Designing a minibinder against a Janibacter DUF4259 protein

An acidic surface interrupted by greasy patches poses an awkward problem: a binder must cover the nonpolar side chains without stranding the neighboring carboxylates away from water. Such was the site on this DUF4259 domain-containing protein from Janibacter, approached with a 91-residue helical minibinder. All structures and binding effects here came from computation, not measurement.

Target sequence: MILDEVLSAVQDDWVAEVEIYSLCLEAMSEEAGHDPDPVDVRAAAIEVAAGGVEQGLLVAGDLTRSGFVAWDLSPQESVARLREAWLGAAHPDVDWGEVAWFDSTEAGDARAGQSTSHS

Starting binder: MEALSIKDLIERAMREIRRNRGDDKIQFIVIHFLRKIYKAYRKFKRSRSRRIRRLLKFLLRIFLNFVRKNKFTSPALTKLFRILARAIKRI

Here is the predicted structure of the unmutated complex.
Amino acid sequence: MILDEVLSAVQDDWVAEVEIYSLCLEAMSEEAGHDPDPVDVRAAAIEVAAGGVEQGLLVAGDLTRSGFVAWDLSPQESVARLREAWLGAAHPDVDWGEVAWFDSTEAGDARAGQSTSHS
Amino acid sequence: MEALSIKDLIERAMREIRRNRGDDKIQFIVIHFLRKIYKAYRKFKRSRSRRIRRLLKFLLRIFLNFVRKNKFTSPALTKLFRILARAIKRI
């Protein structure tokens, strides 16, 4: 699913949390036949990102002048930070001030490669 | 003459951003969002996918809100972003 789409996207470039939101919005809109509540889409996006980090497939960080810089946090601490920040957003579909960014791990890269062939 | 492609508009915007070097994390994020908009546009041209068109318009909306909220503007960039937004709305 959506996590695999995120892993595929990150092969091209670092992924912003808003892109994960957009993937969730498209999937949820297709299932429902209409646009869902932005709060529900953000909750789904949080869980996709958290799942990727918890499974060791994604790394959360900041985008800086030097490029991507992973947060100096454990996976569990990173997930807690993501949930706290995302749940507190006043306008989940438009208010993306400072955003979290994501890179893949070696395991994430391997999983992205498996999407083409596997027995 | 006046009908610049979306590719040309994005390239001009990136040059203008780099020329002004007000720099920090915001500038780098702005450049990265423009790159993502360009990639979505290229995918849309090849596929004509409704999903990709919607992603492109969503990325544009988020990009413009980010630029405005962080006050990452100049007269030249405001003009380019407005023209770019108009061009993308028409696809």
């Amino acid at each position: 699913m959506i996590l695999d789409e995120v892993l595929s996207a990150v092969q091209d470039d670092w992924v912003a949390e808003v892109e994960i939101y957009s993937l969730c919005l498209e999937a949820m809109s297709e299932e429902a036949g209409h646009d869902p509540d932005p709060v529900d889409v953000r909750a789904a996006a949080i869980e996709v990102a958290a799942g990727g980090v918890e499974q060791g497939l994604l790394v959360a960080g900041d985008l800086t002048r030097s490029g991507f810089v992973a947060w100096d946090l454990s996976p569990q601490e990173s997930v807690a930070r993501l949930r706290e920040a995302w749940l507190g957003a006043a306008h989940p579909d438009v208010d993306w001030g400072e955003v979290a960014w994501f890179d893949s791990t070696e395991a994430g890269d391997a999983r992205a490669g498996q999407s083409t062939s596997h027995s | 003459m006046e009908a610049l492609s979306i590719k040309d508009l994005i390239e001009r915007a990136m040059r203008e951003i780099r020329r002004n070097r007000g720099d920090d994390k915001i500038q780098f994020i702005v450049i990265h969002f423009l790159r993502k908009i360009y990639k979505a546009y290229r995918k849309f041209k090849r596929s004509r996918s409704r999903r990709i068109r919607r992603l492109l318009k969503f990325l544009l909306r988020i990009f413009l809100n980010f630029v405005r909220k962080n006050k990452f503007t100049s007269p030249a960039l405001t003009k380019l972003f407005r023209i770019l937004a108009r061009a993308i709305k028409r696809i």

The binder presented its second and third helices to the target. Each design was made from, and compared with, the best so far, the incumbent. Mutations always refer to the binder.

The first design was R54N, in helix 3, where the arginine formed salt bridges with target E26 and D35. The mutation seemed to leave predicted affinity where it was, and the incumbent stayed. The asparagine made no steady contact, so these bridges apparently contributed little net, as is common for ion pairs exposed to water.

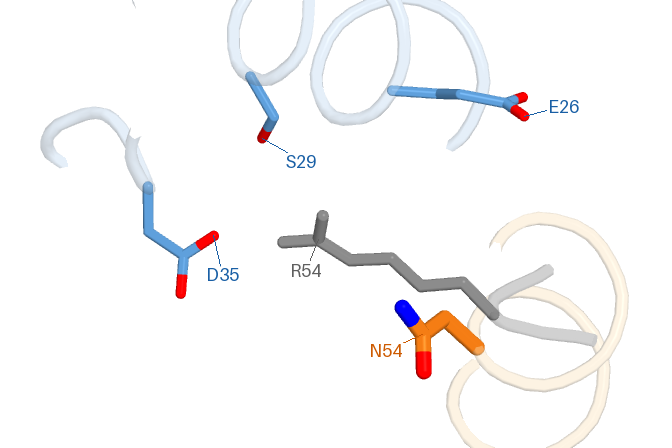
R54N beside target E26, S29 and D35, with the old side chain gray, the new one orange and target residues blue. The close-ups each come from a single predicted structure, whose polar contacts are dashed; the text counts only contacts that most of the models share.

K69I, further along that helix, replaced a lysine paired with target D95. The computed verdict was neutral, and the mutation was not kept. Isoleucine only grazed target D95 and W96, suggesting another dispensable salt bridge.

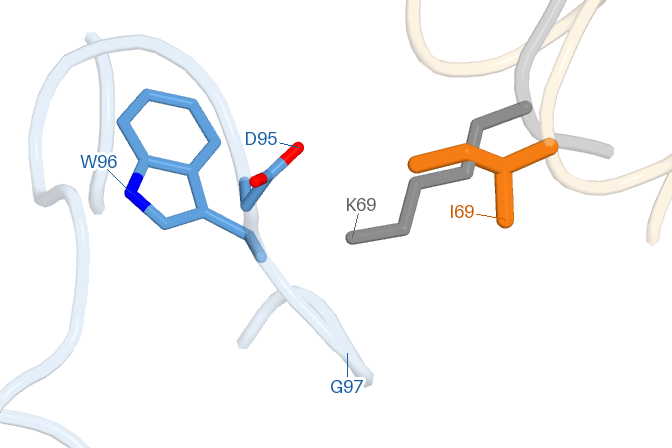
K69I near target D95, W96 and G97.

D24E, K39G and R54W came together. In helix 2, D24 had brushed target R65, and K39 target D12 and D13; R54 held its two bridges. The trio was predicted to weaken binding greatly and was dropped. No reliable pose emerged. Glycine may have destabilized the helix, but the three effects could not be separated.

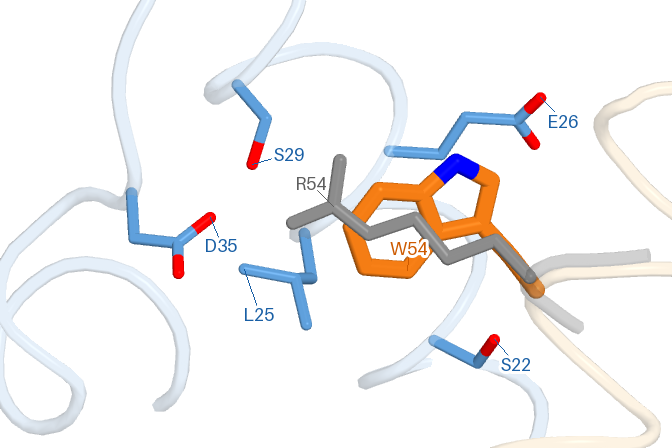
R54W among target S22, L25, E26, S29 and D35.

D24Y alone changed the aspartate that skimmed target R65. In the modelled complex, this variant bound less favorably than the incumbent and was set aside. Its placement was uncertain, and so faint an original contact hardly explained the loss.

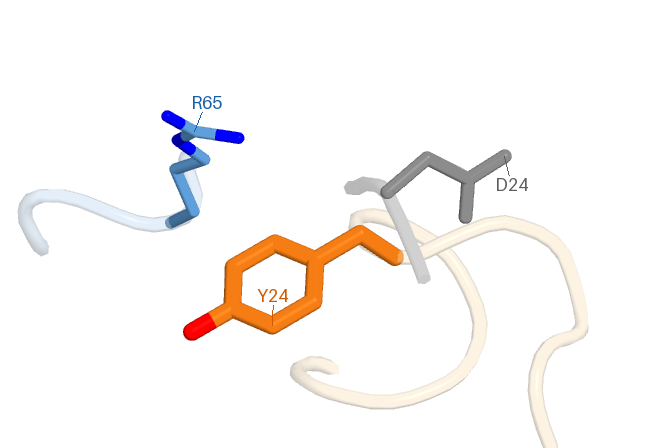
D24Y near target R65.

D23A and F28N altered a loop residue just reaching target R65 and a helix 2 ring resting against target L63, T64 and G67. Predicted affinity appeared lower, and the incumbent stood. Again there was no dependable pose. Losing the ring's packing was a plausible cause, though D23A may have contributed.

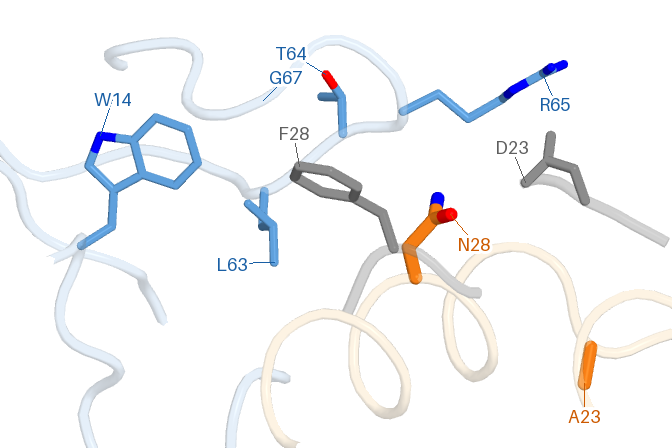
F28N and D23A with target W14, L63, T64, R65 and G67.

The next design combined E11D, F28Y and I29N. E11, in helix 1, had no steady contact, F28 lay on the target's L63 and adjoining loop, and I29 packed against target L63 and W101. The computed verdict was strongly favorable, and this became the incumbent. Y28 packed against target T64 and R65 and hydrogen-bonded to the latter, N29 both packed against and hydrogen-bonded to target W101, and D11 stayed clear. Adding polar partners while retaining packing probably suited this patch, although no mutation could be credited individually.

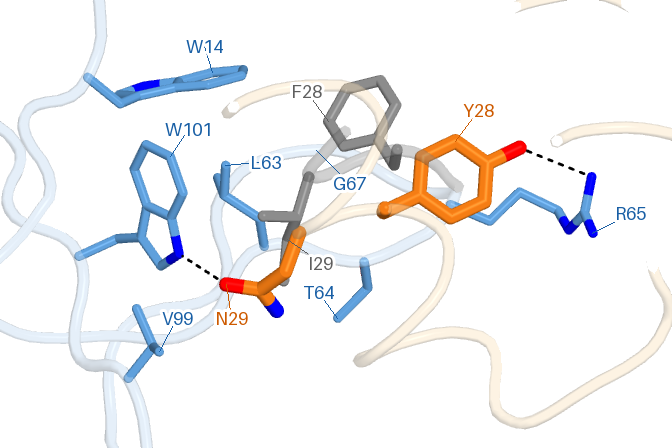
F28Y and I29N with target W14, L63, T64, R65, G67, V99 and W101.

I62S changed a helix 3 residue lying against target V18 and V94. It improved predicted binding and was carried forward. Serine still touched target V18, while binder H32 gained a hydrogen bond to target D13 and binder F58 moved from target S22 to L25. Perhaps isoleucine's branching close to the backbone had hindered the helix from settling.

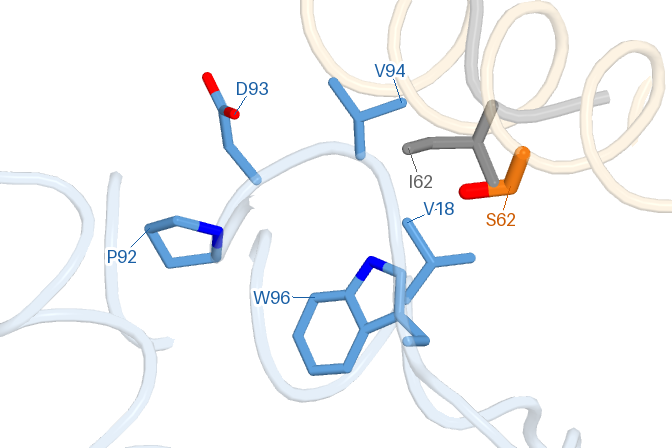
I62S near target V18, P92, D93, V94 and W96.

K36Q was paired with N65D. K36, in helix 2, bridged target D13 and E19, hydrogen-bonded to the W14 backbone and packed against E19 and W101; binder N65 barely reached target V94 and D95. The modelled variant bound far less favorably and was discarded. No pose could be trusted. Removing a well-connected cation and adding an acid near target D95 could both have hurt.

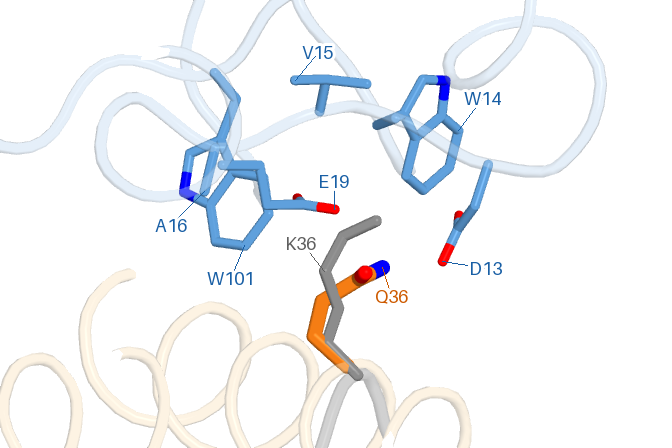
K36Q, laid onto the earlier design's pose, with target D13, W14, V15, A16, E19 and W101.

Y28L and R61M replaced the tyrosine on target T64 and R65 and a helix 3 arginine grazing target D93 and V94. Together they seemed to leave predicted affinity much lower, so neither was kept. Leucine touched the same loop residues, and methionine brushed target V94. The similar contacts explained little, though the loss of a broad ring or a positive charge may have mattered.

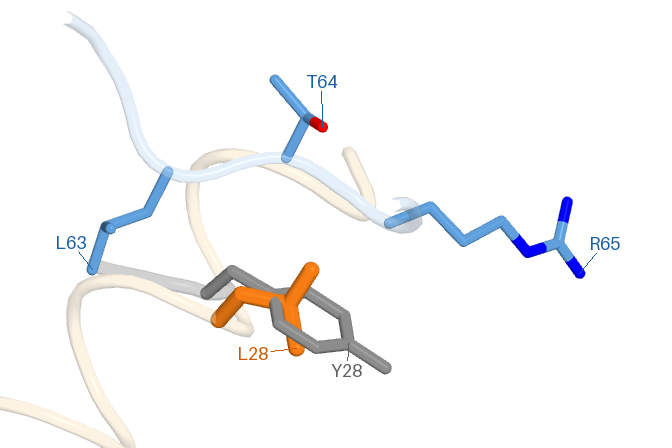
Y28L against target L63, T64 and R65.

I26F and R86K, in helices 2 and 4, changed residues with no steady target contact. The computed verdict was unfavorable, and the incumbent remained. Neither new side chain engaged the target, although binder K25 came near the like-charged target R81. Altered packing within the binder was one possible cause.

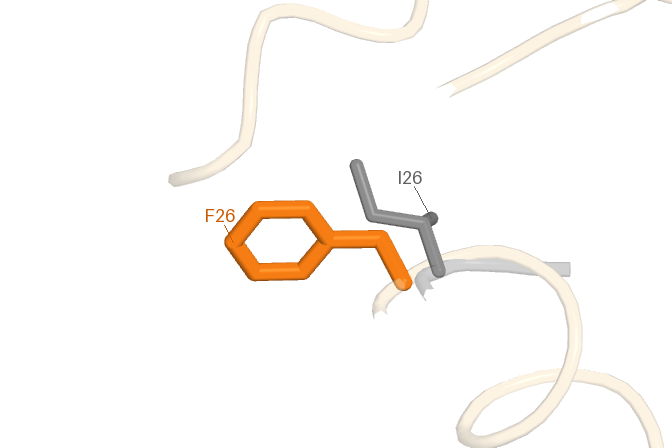
I26F, with no target residue close enough to be drawn.

R54E changed the arginine that now lay on target L25 as well as bridging E26 and D35. It was predicted to weaken binding sharply and was rejected. Glutamate found no steady partner. Since neutral asparagine had been tolerated earlier, repulsion from the two target carboxylates was a likelier explanation than the missing bridges.

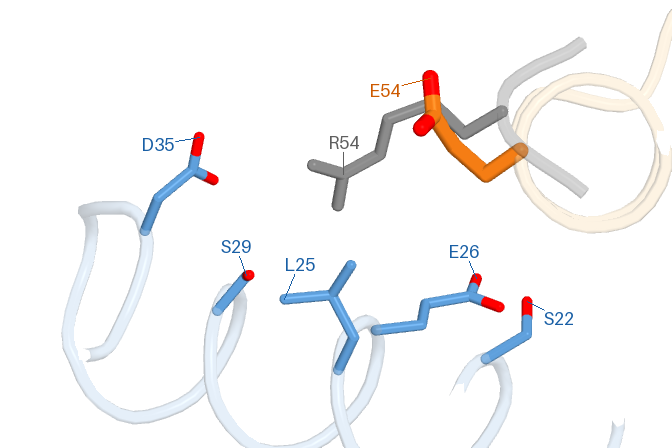
R54E with target S22, L25, E26, S29 and D35.

L59R and S62I altered a helix 3 leucine grazing target V18 and E19 and the serine on target V18. In simulation, the variant bound much less favorably than the incumbent and went no further. R59 only brushed target D12, I62 packed against target V18 and E19, and binder K36 lost its bridge to target D13. Restoring isoleucine probably cost something, and arginine may have suited the nonpolar neighborhood poorly.

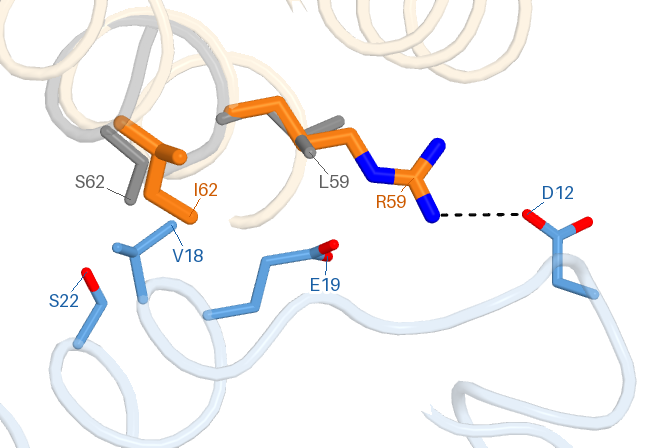
S62I and L59R, with the old binder laid onto the new pose, near target D12, V18, E19 and S22.

F58L and F66Y changed two helix 3 rings, the first on target Y21 and L25, the second on target V99. Predicted affinity appeared higher, making this the incumbent. L58 packed against target Y21 and S22, and Y66 stayed on V99. Binder K25 gained a salt bridge to target E98, and binder R54 a hydrogen bond to target S29. Leucine may have fitted the target helix better, but its effect was not isolated.

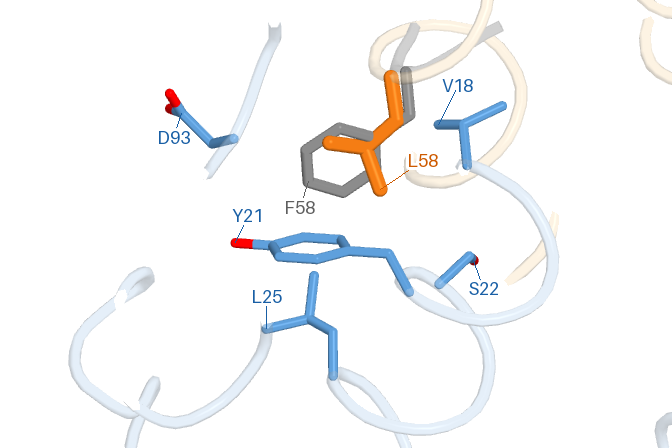
F58L with target V18, Y21, S22, L25 and D93.

K39Q and R54N removed a lysine bridging target D13 and the arginine contacting target L25, E26, S29 and D35. The computed verdict was neutral, leaving the incumbent in place. Q39 hydrogen-bonded to target D13 and N54 to target E26, so neutral amides could apparently stand in for both charges.

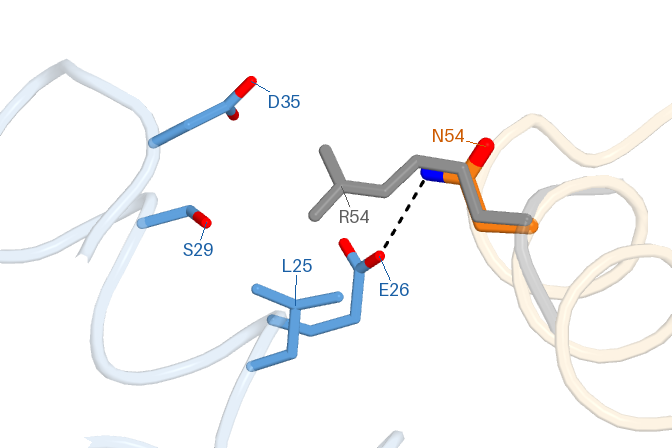
R54N with target L25, E26, S29 and D35.

L58Y and L59A replaced the leucine on target Y21 and S22 and its neighbor on target V18. The pair greatly weakened predicted binding and was not retained. Y58 lay against target L25 instead, A59 made no steady contact, and binder R54 lost its hold on target L25, S29 and D35. Enlarging one side chain while trimming the next probably spoiled the fit between the helices.

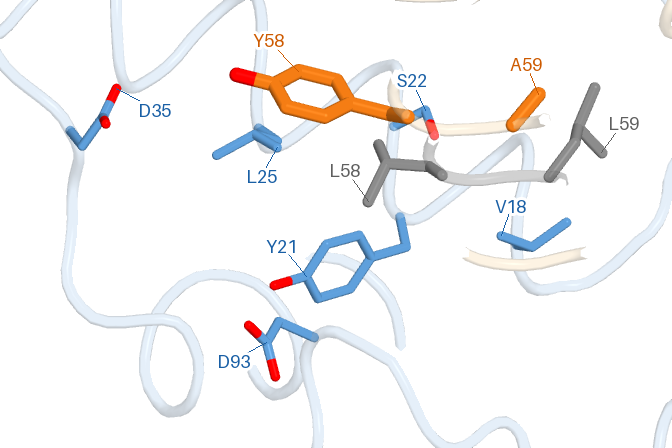
L58Y and L59A with target V18, Y21, S22, L25, D35 and D93.

R61D came with S62F. R61 now bridged target D93 and packed against V94, while S62 touched target V18 and hydrogen-bonded to W96. The modelled variant bound about as favorably as the incumbent, which stayed. D61 scarcely reached target V94, but F62 nestled among target V18, V94, W96 and V99. The added packing may have offset the charge reversal; either way, position 62 evidently had room for bulk.

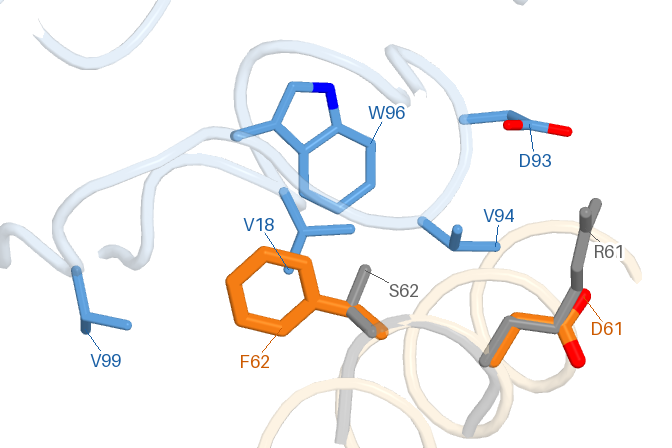
S62F and R61D with target V18, D93, V94, W96 and V99.

K25E and Y66K changed a helix 2 lysine, which bridged target D62 and E98 while lying near R81, and the tyrosine on target V99. They seemed to lower predicted affinity and were dropped. E25 just touched target L63, and K66 skimmed target G97 and E98. Any relief of repulsion from target R81 was presumably outweighed by the lost bridges, the lost ring packing, or both.

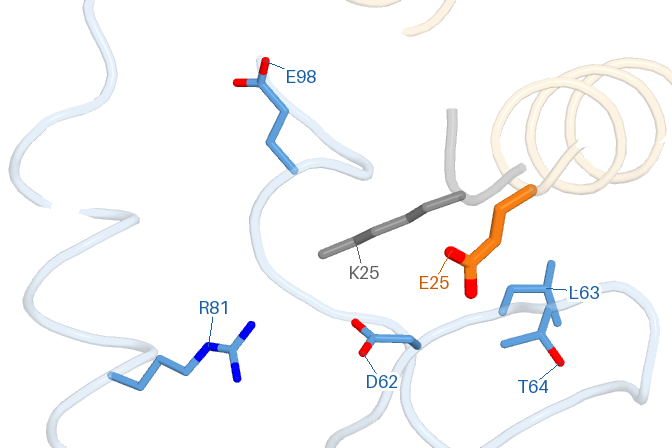
K25E with target D62, L63, T64, R81 and E98.

N29F and L58A replaced the asparagine that touched target V99 and hydrogen-bonded to W101, and the leucine on target Y21 and S22. The computed verdict was strongly unfavorable, and the incumbent held. The pose shifted: F29 packed against target L63, W96 and W101, A58 met target S22 and L23, and binder Y28 left target T64. Extra bulk on one helix and less on the other may have tipped the binder out of position.

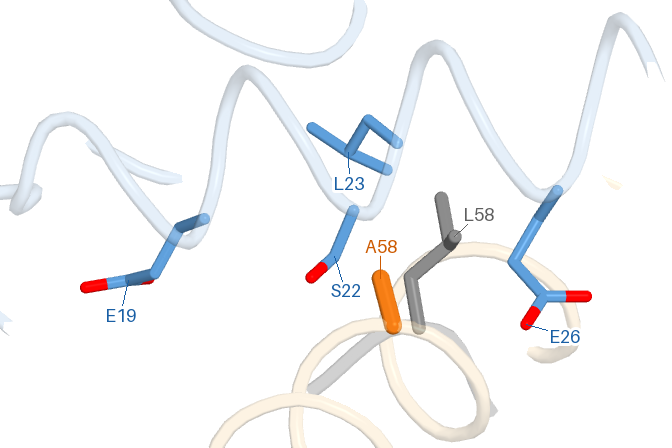
L58A, with the old binder laid onto the new pose, near target E19, S22, L23 and E26.

The best design overall carried E11D, F28Y, I29N, F58L, I62S and F66Y. It was predicted to bind far better than the start, with a confidently modelled interface.

Final binder: MEALSIKDLIDRAMREIRRNRGDDKIQYNVIHFLRKIYKAYRKFKRSRSRRIRRLLKLLLRSFLNYVRKNKFTSPALTKLFRILARAIKRI

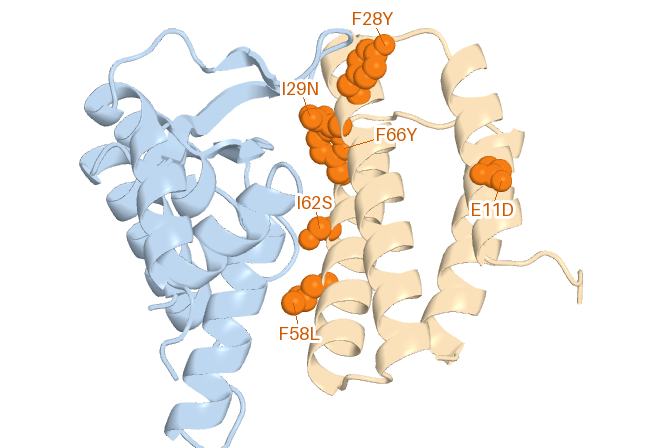
The whole final complex, with the target pale blue, the binder pale orange and side chains that differ from the start as orange spheres.

The predictions favored a binder that mixed close packing with polar contacts, although many preferences rested on grouped mutations. On helix 2, they favored tyrosine at 28 against the target's T64–R65 loop, asparagine at 29 for target W101, and lysines at 25 and 36 facing the target's D62/E98 and D13/E19 pairs. On helix 3, they favored leucines at 58 and 59 against target V18, Y21 and S22, an aromatic ring at 66 over target V99, and serine over isoleucine at 62, where phenylalanine was also tolerated alongside R61D.

The salt bridges from binder positions 39, 54 and 69 looked optional. The clearest thing to avoid was an acid at 54, facing target E26 and D35. The predictions also argued against tyrosine at 24 and, less directly, against giving up the ring at 28 or trimming either helix 3 leucine to alanine.